Side-chain changes in a minibinder for a deazaflavin-dependent oxidoreductase

The starting design is a 63-residue minibinder that pairs one of its strands with a strand of the target and lays its helix against the neighbouring sheet surface. The target is a nitroreductase family deazaflavin-dependent oxidoreductase from a Pseudomonadales bacterium. All structures and effects described here are computed predictions, untested by experiment.

Target sequence: MVEAGIAQTTAATTMPVHAMHGTSRLILITQGRYSGRMEAALLTYRRVGNDYLVIATNEKNRAKPDWYLNLKEEPVVQIELSDAGFHARATTPTGADRIRLLPVVSELSDGHGHAIPRDTAAVLLSPIC

Starting binder: QLSHDYYRGFFIVERDDENGRLTARKNGARFEAQRDGDTVHATSDDSRNLVAFARLAAEVFLQ

This is the structural model for those sequences.
């Protein structure tokens, strides 16, 4: 009955280090709409079914972030998680679809610690395979 | 100090904590990152190393 306790997994399973610290972050790679250069942004996300939900916060000057404007022009983007990268198609839900996301958007917005406009843009990133 | 910092294969050219800017070089390419609140944005002509640089910038500014 010795060593019946904790079995050490041979892999750090599929859980990334950042998720083990209570933070779920991804790197979103978009194509710059003017330069054509790739641009990376580190974003907090929540899972919605098979999709990844991020929000476009306008904390400083109320303008949309460059990554948001980039994906409006080219919605096929790259997502990089801890050890995995893949392409995704970005969509920006409106109307009833956006309202249905309100609880998740509110959860993401609470992480900013100050008033975030309720019409903050939500972006769903759907993996492409 | 700045010219001697070598993190994860990047040579740090400039670190400006007040303005949240980080500039580095690797294999002849230039990397630039800007902190924006609790996020980081990074660009480079070298797309192969861009993800690694963005992670480095996050460690610098968000930790």
């Amino acid at each position: 009955m010795v060593e019946a306790g904790i079995a050490q997994t041979t892999a750090a399973t599929t859980m990334p280090v950042h998720a083990m610290h209570g933070t779920s972050r991804l790197i979103l790679i978009t194509q710059g709409r003017y330069s054509g250069r790739m641009e990376a942004a580190l974003l907090t996300y929540r899972r919605v079914g098979n999709d990844y939900l991020v929000i476009a916060t306008n904390e400083k000057n109320r303008a949309k972030p460059d990554w948001y404007l980039n994906l409006k022009e080219e919605p096929v983007v790259q997502i990089e998680l801890s050890d995995a990268g893949f392409h995704a198609r970005a969509t920006t839900p409106t109307g009833a679809d956006r309202i249905r996301l309100l609880p998740v958007v509110s959860e993401l917005s609470d992480g900013h610690g100050h008033a975030i406009p309720r019409d903050t843009a939500a972006v769903l990133l759907s993996p492409i395979c | 100090q700045l010219s001697h910092d070598y993190y994860r294969g990047f040579f740090i050219v400039e670190r400006d904590d007040e303005n949240g800017r980080l500039t580095a070089r690797k294999n002849g390419a230039r990397f630039e990152a800007q902190r924006d609140g609790d996020t980081v944005h990074a660009t480079s002509d070298d797309s192969r190393n861009l993800v690694a640089f963005a992670r480095l910038a996050a460690e610098v500014f968000l930790q």

Binder V40 and A42 form backbone hydrogen bonds with target L42 and A40, respectively. Binder T43 rests on target E39, and binder D45 forms a salt bridge with target R37. Along the binder helix, S47 and L50 cover the target's M38 to A40 stretch, while V51 and R55 reach toward target I29 and I27. Every change below is to the binder and is compared with the current lead, initially this design.

The first step is R35Q+S44I+V51Q. R35 has no steady target contact, S44 grazes target R37 and M38, and V51 packs against target I29 and E80. Predicted binding is much weaker, and no reliable pose emerges. A polar glutamine may suit the surface at target I29 poorly, but the three changes cannot be separated.

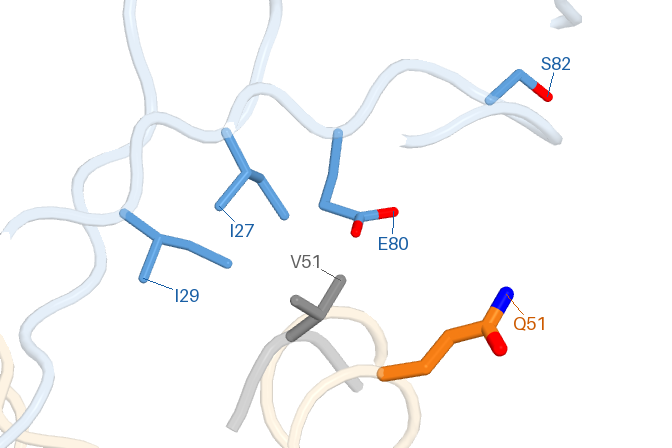
V51Q laid onto the earlier pose near target I27, I29, E80 and S82, with the old side chain gray, the new one orange and target residues blue. Each close-up shows one of several predicted models, with close polar atoms joined by dashes; only those that persist from model to model count as bonds in the text.

L62T replaces a helix leucine that lightly touches target R25 and L42. The predicted effect is negative. Threonine keeps only the faint contact with R25, although binder A54 and A58 now meet target I27 and L42. A shorter, more polar side chain probably covers this patch less well.

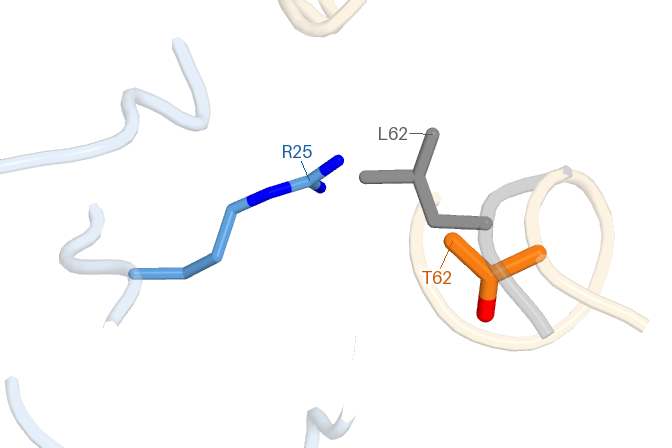
L62T beside target R25, with the old binder laid onto the new pose.

D36N+L62F alters the same leucine and an aspartate that brushes target K60. The variant is predicted to bind better and becomes the current lead. In a shifted pose, F62 packs against target H21, R25 and L42, and N36 just reaches target E59. Binder D38 leaves the like charge of E59 and hydrogen-bonds to target T44, while binder T39 and V40 settle on target L43 and L42. Broader aromatic packing and less repulsion could both contribute.

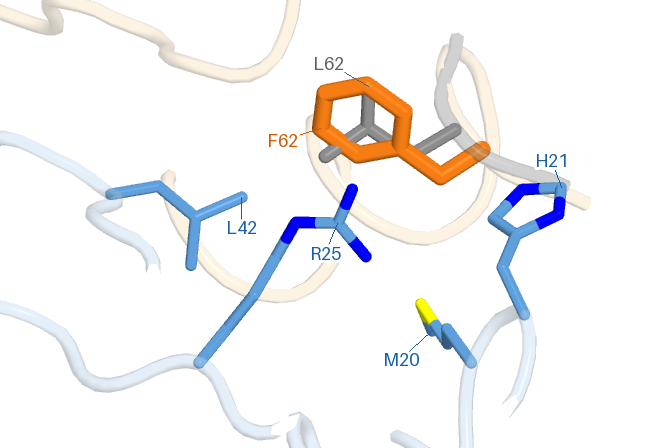
L62F among target M20, H21, R25 and L42, with the old binder laid onto the new pose.

R55L+F62L swaps out that phenylalanine along with an arginine that lies on target I27 and S82 and hydrogen-bonds to the S82 backbone. Predicted binding is far weaker. L55 retains only I27, L62 skims the residues the ring covered, and binder D38 loses its bond to target T44. A new hydrogen bond from binder N36 to target E59 evidently does not compensate.

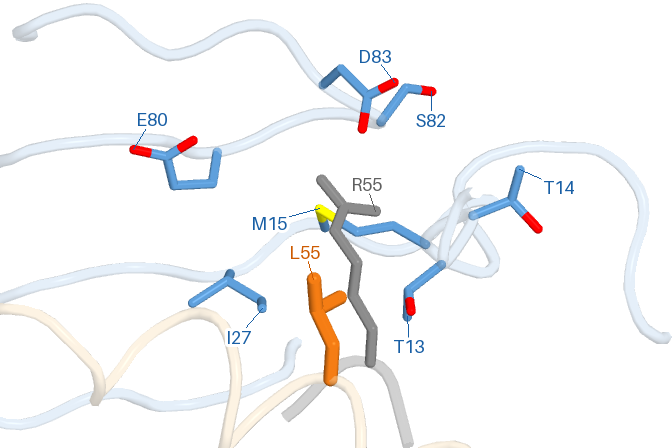
R55L with target I27, E80, S82 and D83 nearby.

The next step makes R55L alone, removing the same arginine contacts while keeping F62. The predicted effect is again strongly negative. Leucine still touches target I27, but the pose moves, parting binder D38, A54 and A58 from target T44, I27 and L42. In this lead, the arginine's backbone hydrogen bond may help hold the helix in place.

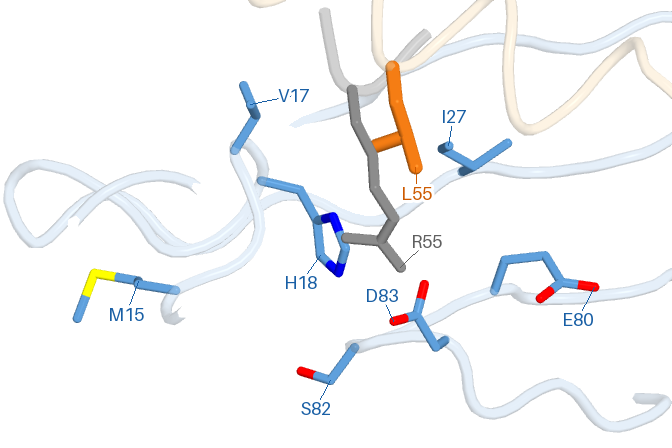
R55L near target V17, I27, E80 and S82.

T39D changes a threonine on the pairing strand that rests against target L43. Predicted binding is stronger, and the change is carried forward. Aspartate keeps the L43 contact, and a shift brings binder H41 onto target W67 while breaking the bond from binder D38 to target T44. The benefit may come from this repositioning, since no salt bridge appears.

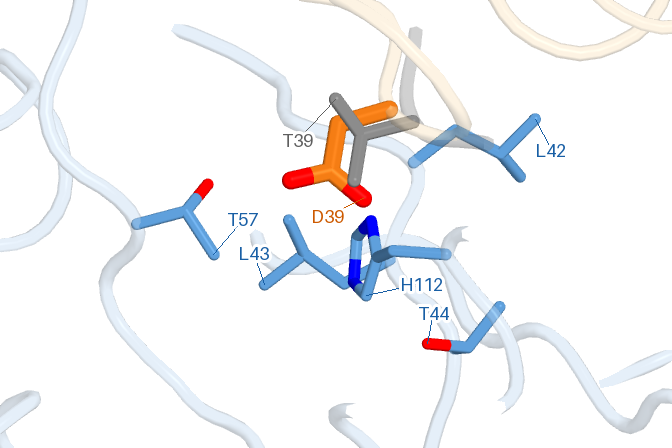
T39D beside target L42, L43, T44 and T57.

In D38W+S44D, the outgoing D38 makes a backbone hydrogen bond with target R25, and S44 lightly contacts target R37. This variant is predicted to bind much worse and has no dependable pose. A bulky tryptophan might crowd the loop, but the aspartate could also be responsible.

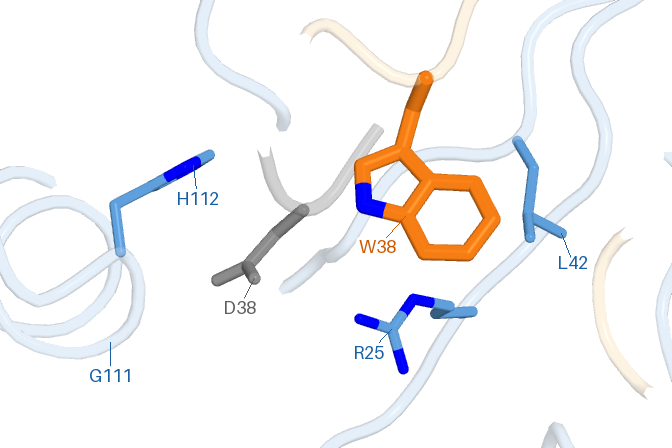
D38W laid onto the earlier pose near target R25, L42, G111 and H112.

V40L+H41M+A54S alters the valine that pairs and packs with target L42, the histidine on target W67 and an alanine against target I27. The predicted effect is large and negative. L40 preserves the pairing and M41 touches target A41 and W67, but S54 only grazes target I27 and A40, and binder A58 leaves target L42. Looser helix packing is a plausible cause, though no single change can be blamed.

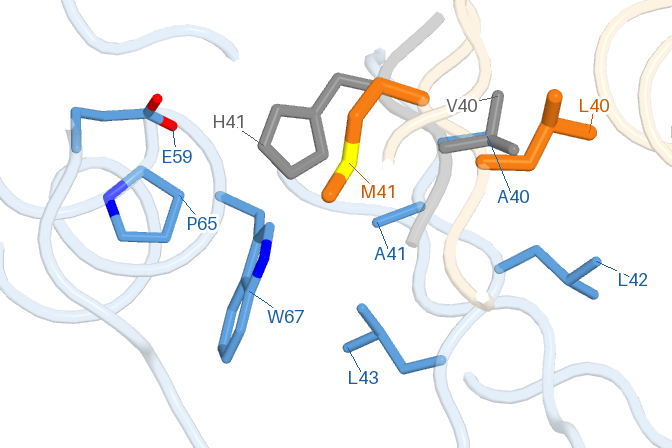
H41M and V40L facing target A41, L42, L43 and W67.

D39Y puts an aromatic ring in place of the aspartate on target L43. Predicted binding is weaker. Tyrosine spreads across target A41, L43 and W67, while binder H41 loses W67. The ring appears to displace a useful neighbour, so its wider reach brings no benefit.

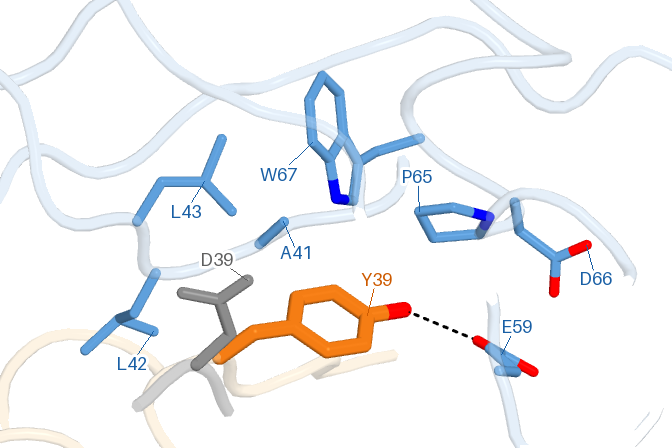
D39Y near target A41, L43 and W67.

D38S+V40L+L56F involves the residues bonded to target R25 and L42, plus a helix leucine without steady contact. The design is predicted to bind far worse. Both hydrogen-bond contacts survive, F56 stays free, and binder R55 gains target V17, but binder H41 and A58 separate from target W67 and L42. V40L now features in two large predicted losses, suggesting, without proving, that leucine fits poorly here.

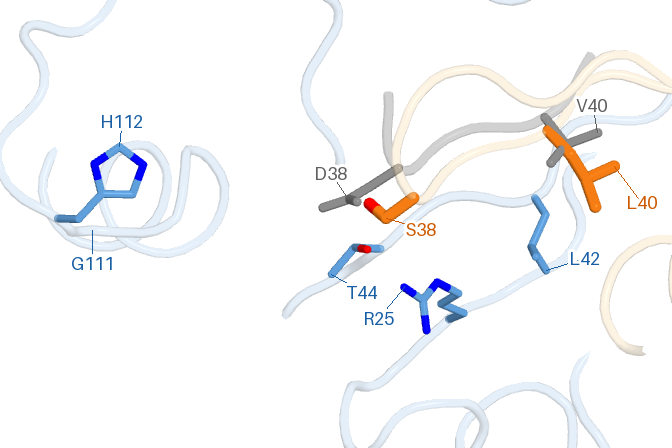
D38S and V40L alongside target R25, L42 and T44.

A42P replaces the alanine whose backbone pairs with target A40. Predicted binding weakens sharply. Proline touches A40 without hydrogen-bonding to it, and binder H41 slips off target W67. Proline lacks an amide hydrogen and restricts the backbone, which probably disrupts the strand pairing.

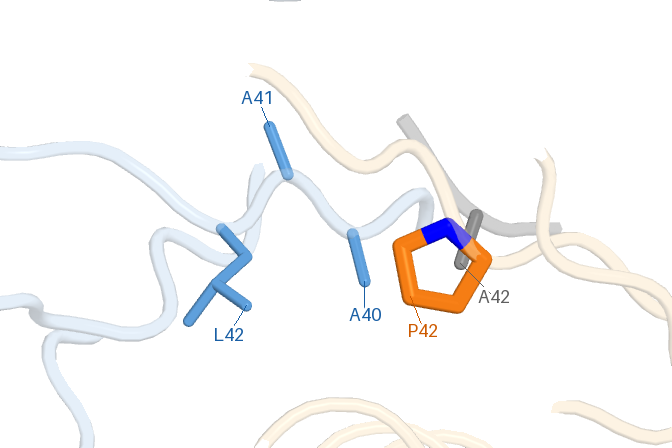
A42P opposite target A40, A41 and L42.

I12L changes a strand residue that has no lasting contact with the target. The predicted effect is neutral, and the current lead stays. Leucine makes no steady contact either, as expected of a conservative swap outside the interface.

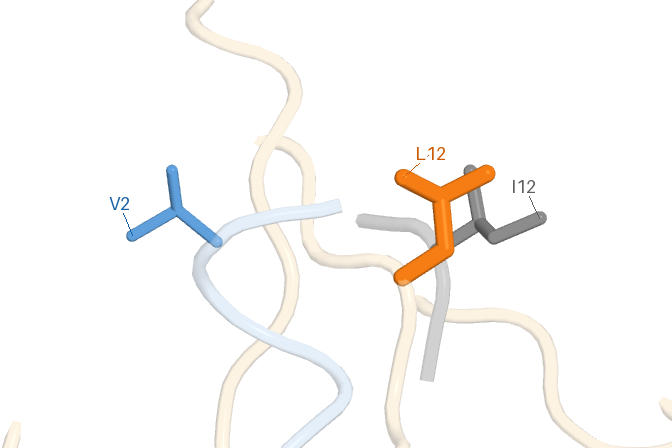
I12L shown with target V2.

L2P+V40H combines a change at a non-contacting loop residue with another at the valine on target L42. The predicted effect is negative. P2 stays clear, and H40 keeps both pairing and packing. Binder D39 gains a hydrogen bond to the target T44 backbone, but binder H41 loses target W67. A larger residue at 40 may again disturb the strand, although the proline's part is unknown.

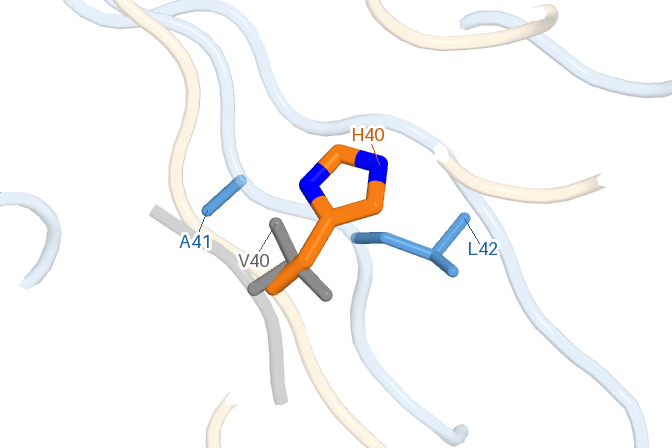
V40H next to target A41 and L42.

S3P+E14L+R55L changes two residues without steady contacts and the arginine, which now lies on target I27 and hydrogen-bonds to the target L81 backbone. The combination is predicted to bind better and becomes the current lead. L55 packs on I27, binder V51 moves there from target I29 and E80, and binder A54 withdraws. Binder N36 gains a hydrogen bond to the target T57 backbone. P3 and L14 remain off the interface, so the contacts do not explain the reversal for R55L, which may depend on these partners or on the earlier T39D.

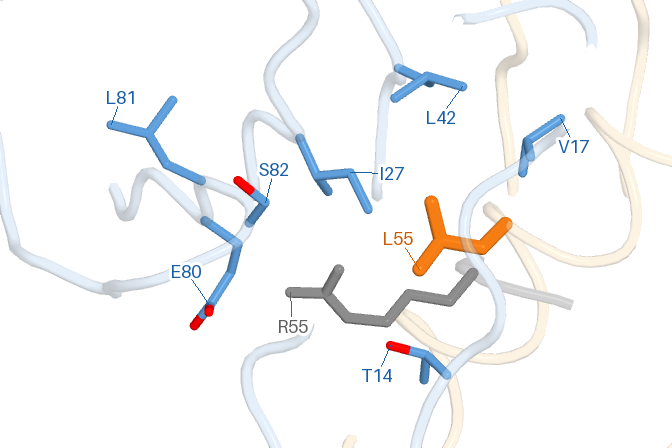
R55L near target V17, I27, L81 and S82.

L55I exchanges the leucine on target I27 for its isomer. Predicted binding is essentially unchanged, so leucine is kept. Isoleucine touches target V17 as well as I27 in a shifted pose, suggesting that either aliphatic shape serves here.

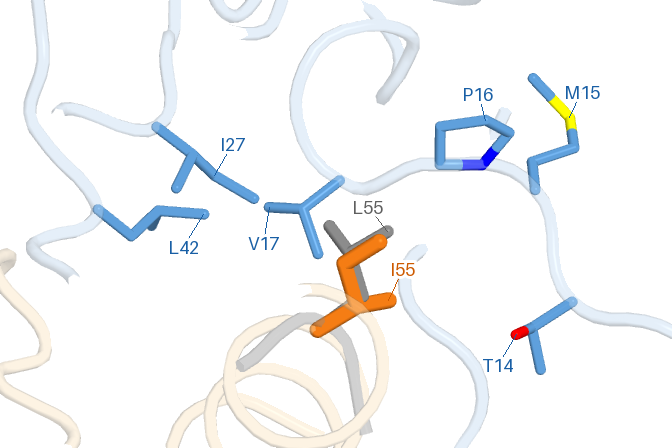
L55I beside target V17 and I27.

D39L+T43Y+F62Y replaces the residues on target L43 and E39, together with the phenylalanine, which by now only grazes target R25. The predicted effect is strongly negative, and no trustworthy pose is found. Extra bulk on the pairing strand might obstruct docking, but the individual effects are unresolved.

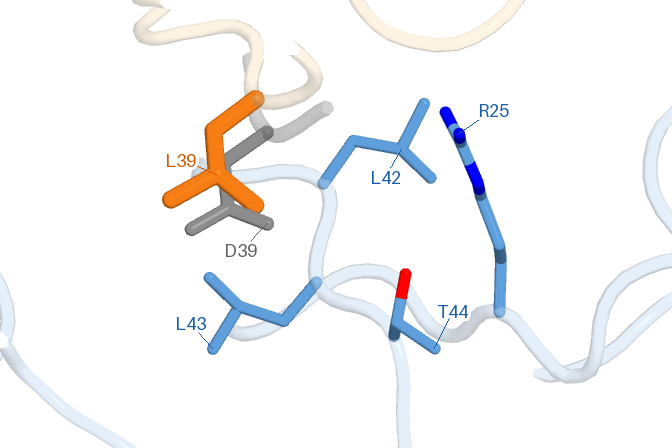
D39L near target R25, L42, L43 and T44.

A42G+L50V shrinks the alanine paired with target A40 and the leucine spanning target M38, E39 and A40. This design is predicted to bind much worse. Glycine keeps the backbone bond, but V50 reaches only A40 and binder T43 leaves target E39. Binder D39 gains hydrogen bonds to target T44, and binder H41 meets target P65. Lost packing and a more flexible strand probably outweigh those additions.

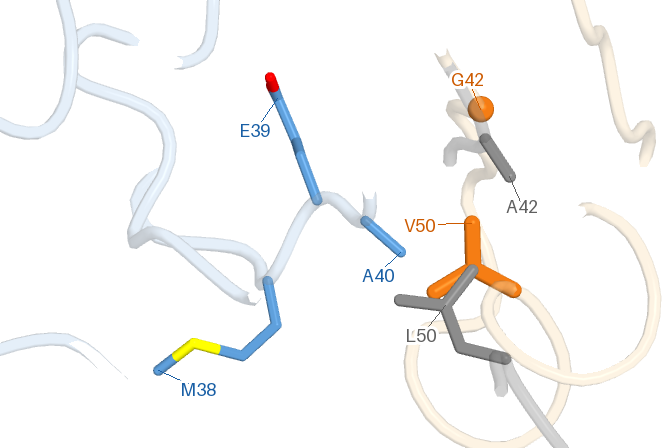
L50V and A42G facing target M38, E39 and A40.

The best design overall carries S3P+E14L+D36N+T39D+R55L+L62F. It has a confidently modelled interface and is predicted to bind far better than the starting design.

Final binder: QLPHDYYRGFFIVLRDDENGRLTARKNGARFEAQRNGDDVHATSDDSRNLVAFALLAAEVFFQ

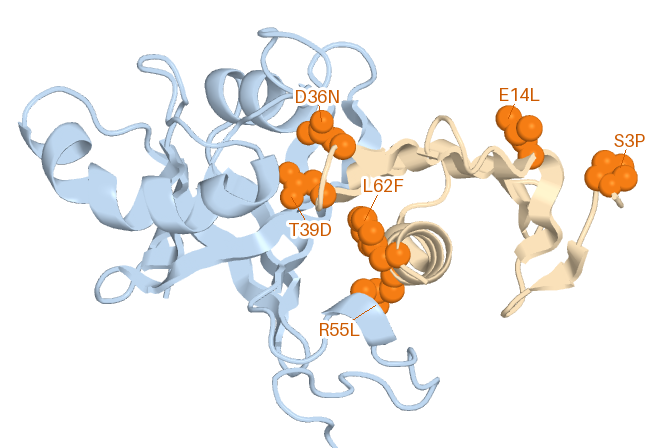
The final complex, with the target pale blue, the binder pale orange and side chains that differ from the start as orange spheres.

For this target, the predictions favor a binder strand that pairs with target A40 and L42, using alanine at binder 42 and valine at 40. Around that core, binder D39 and H41 rest on target L43 and W67, and binder T43 on target E39. Polar contacts secure the ends: binder N36 with target T57 and E59, binder D38 with target R25, and binder D45 with target R37.

On the helix, the favored arrangement is largely nonpolar, with binder L50 across target M38 to A40, binder V51 on target I27 and binder A58 on target V17. Binder position 55 accepts leucine or isoleucine in the final background, though leucine in place of arginine is strongly disfavored in an earlier one. At binder 62, phenylalanine accompanies a predicted gain, although its contacts later fade. The clearest things to avoid are proline at 42, tyrosine at 39 and threonine at 62. Larger residues at 40, polar ones at 51 or 54, and a shorter one at 50 also look unfavorable, but only on the evidence of combined changes.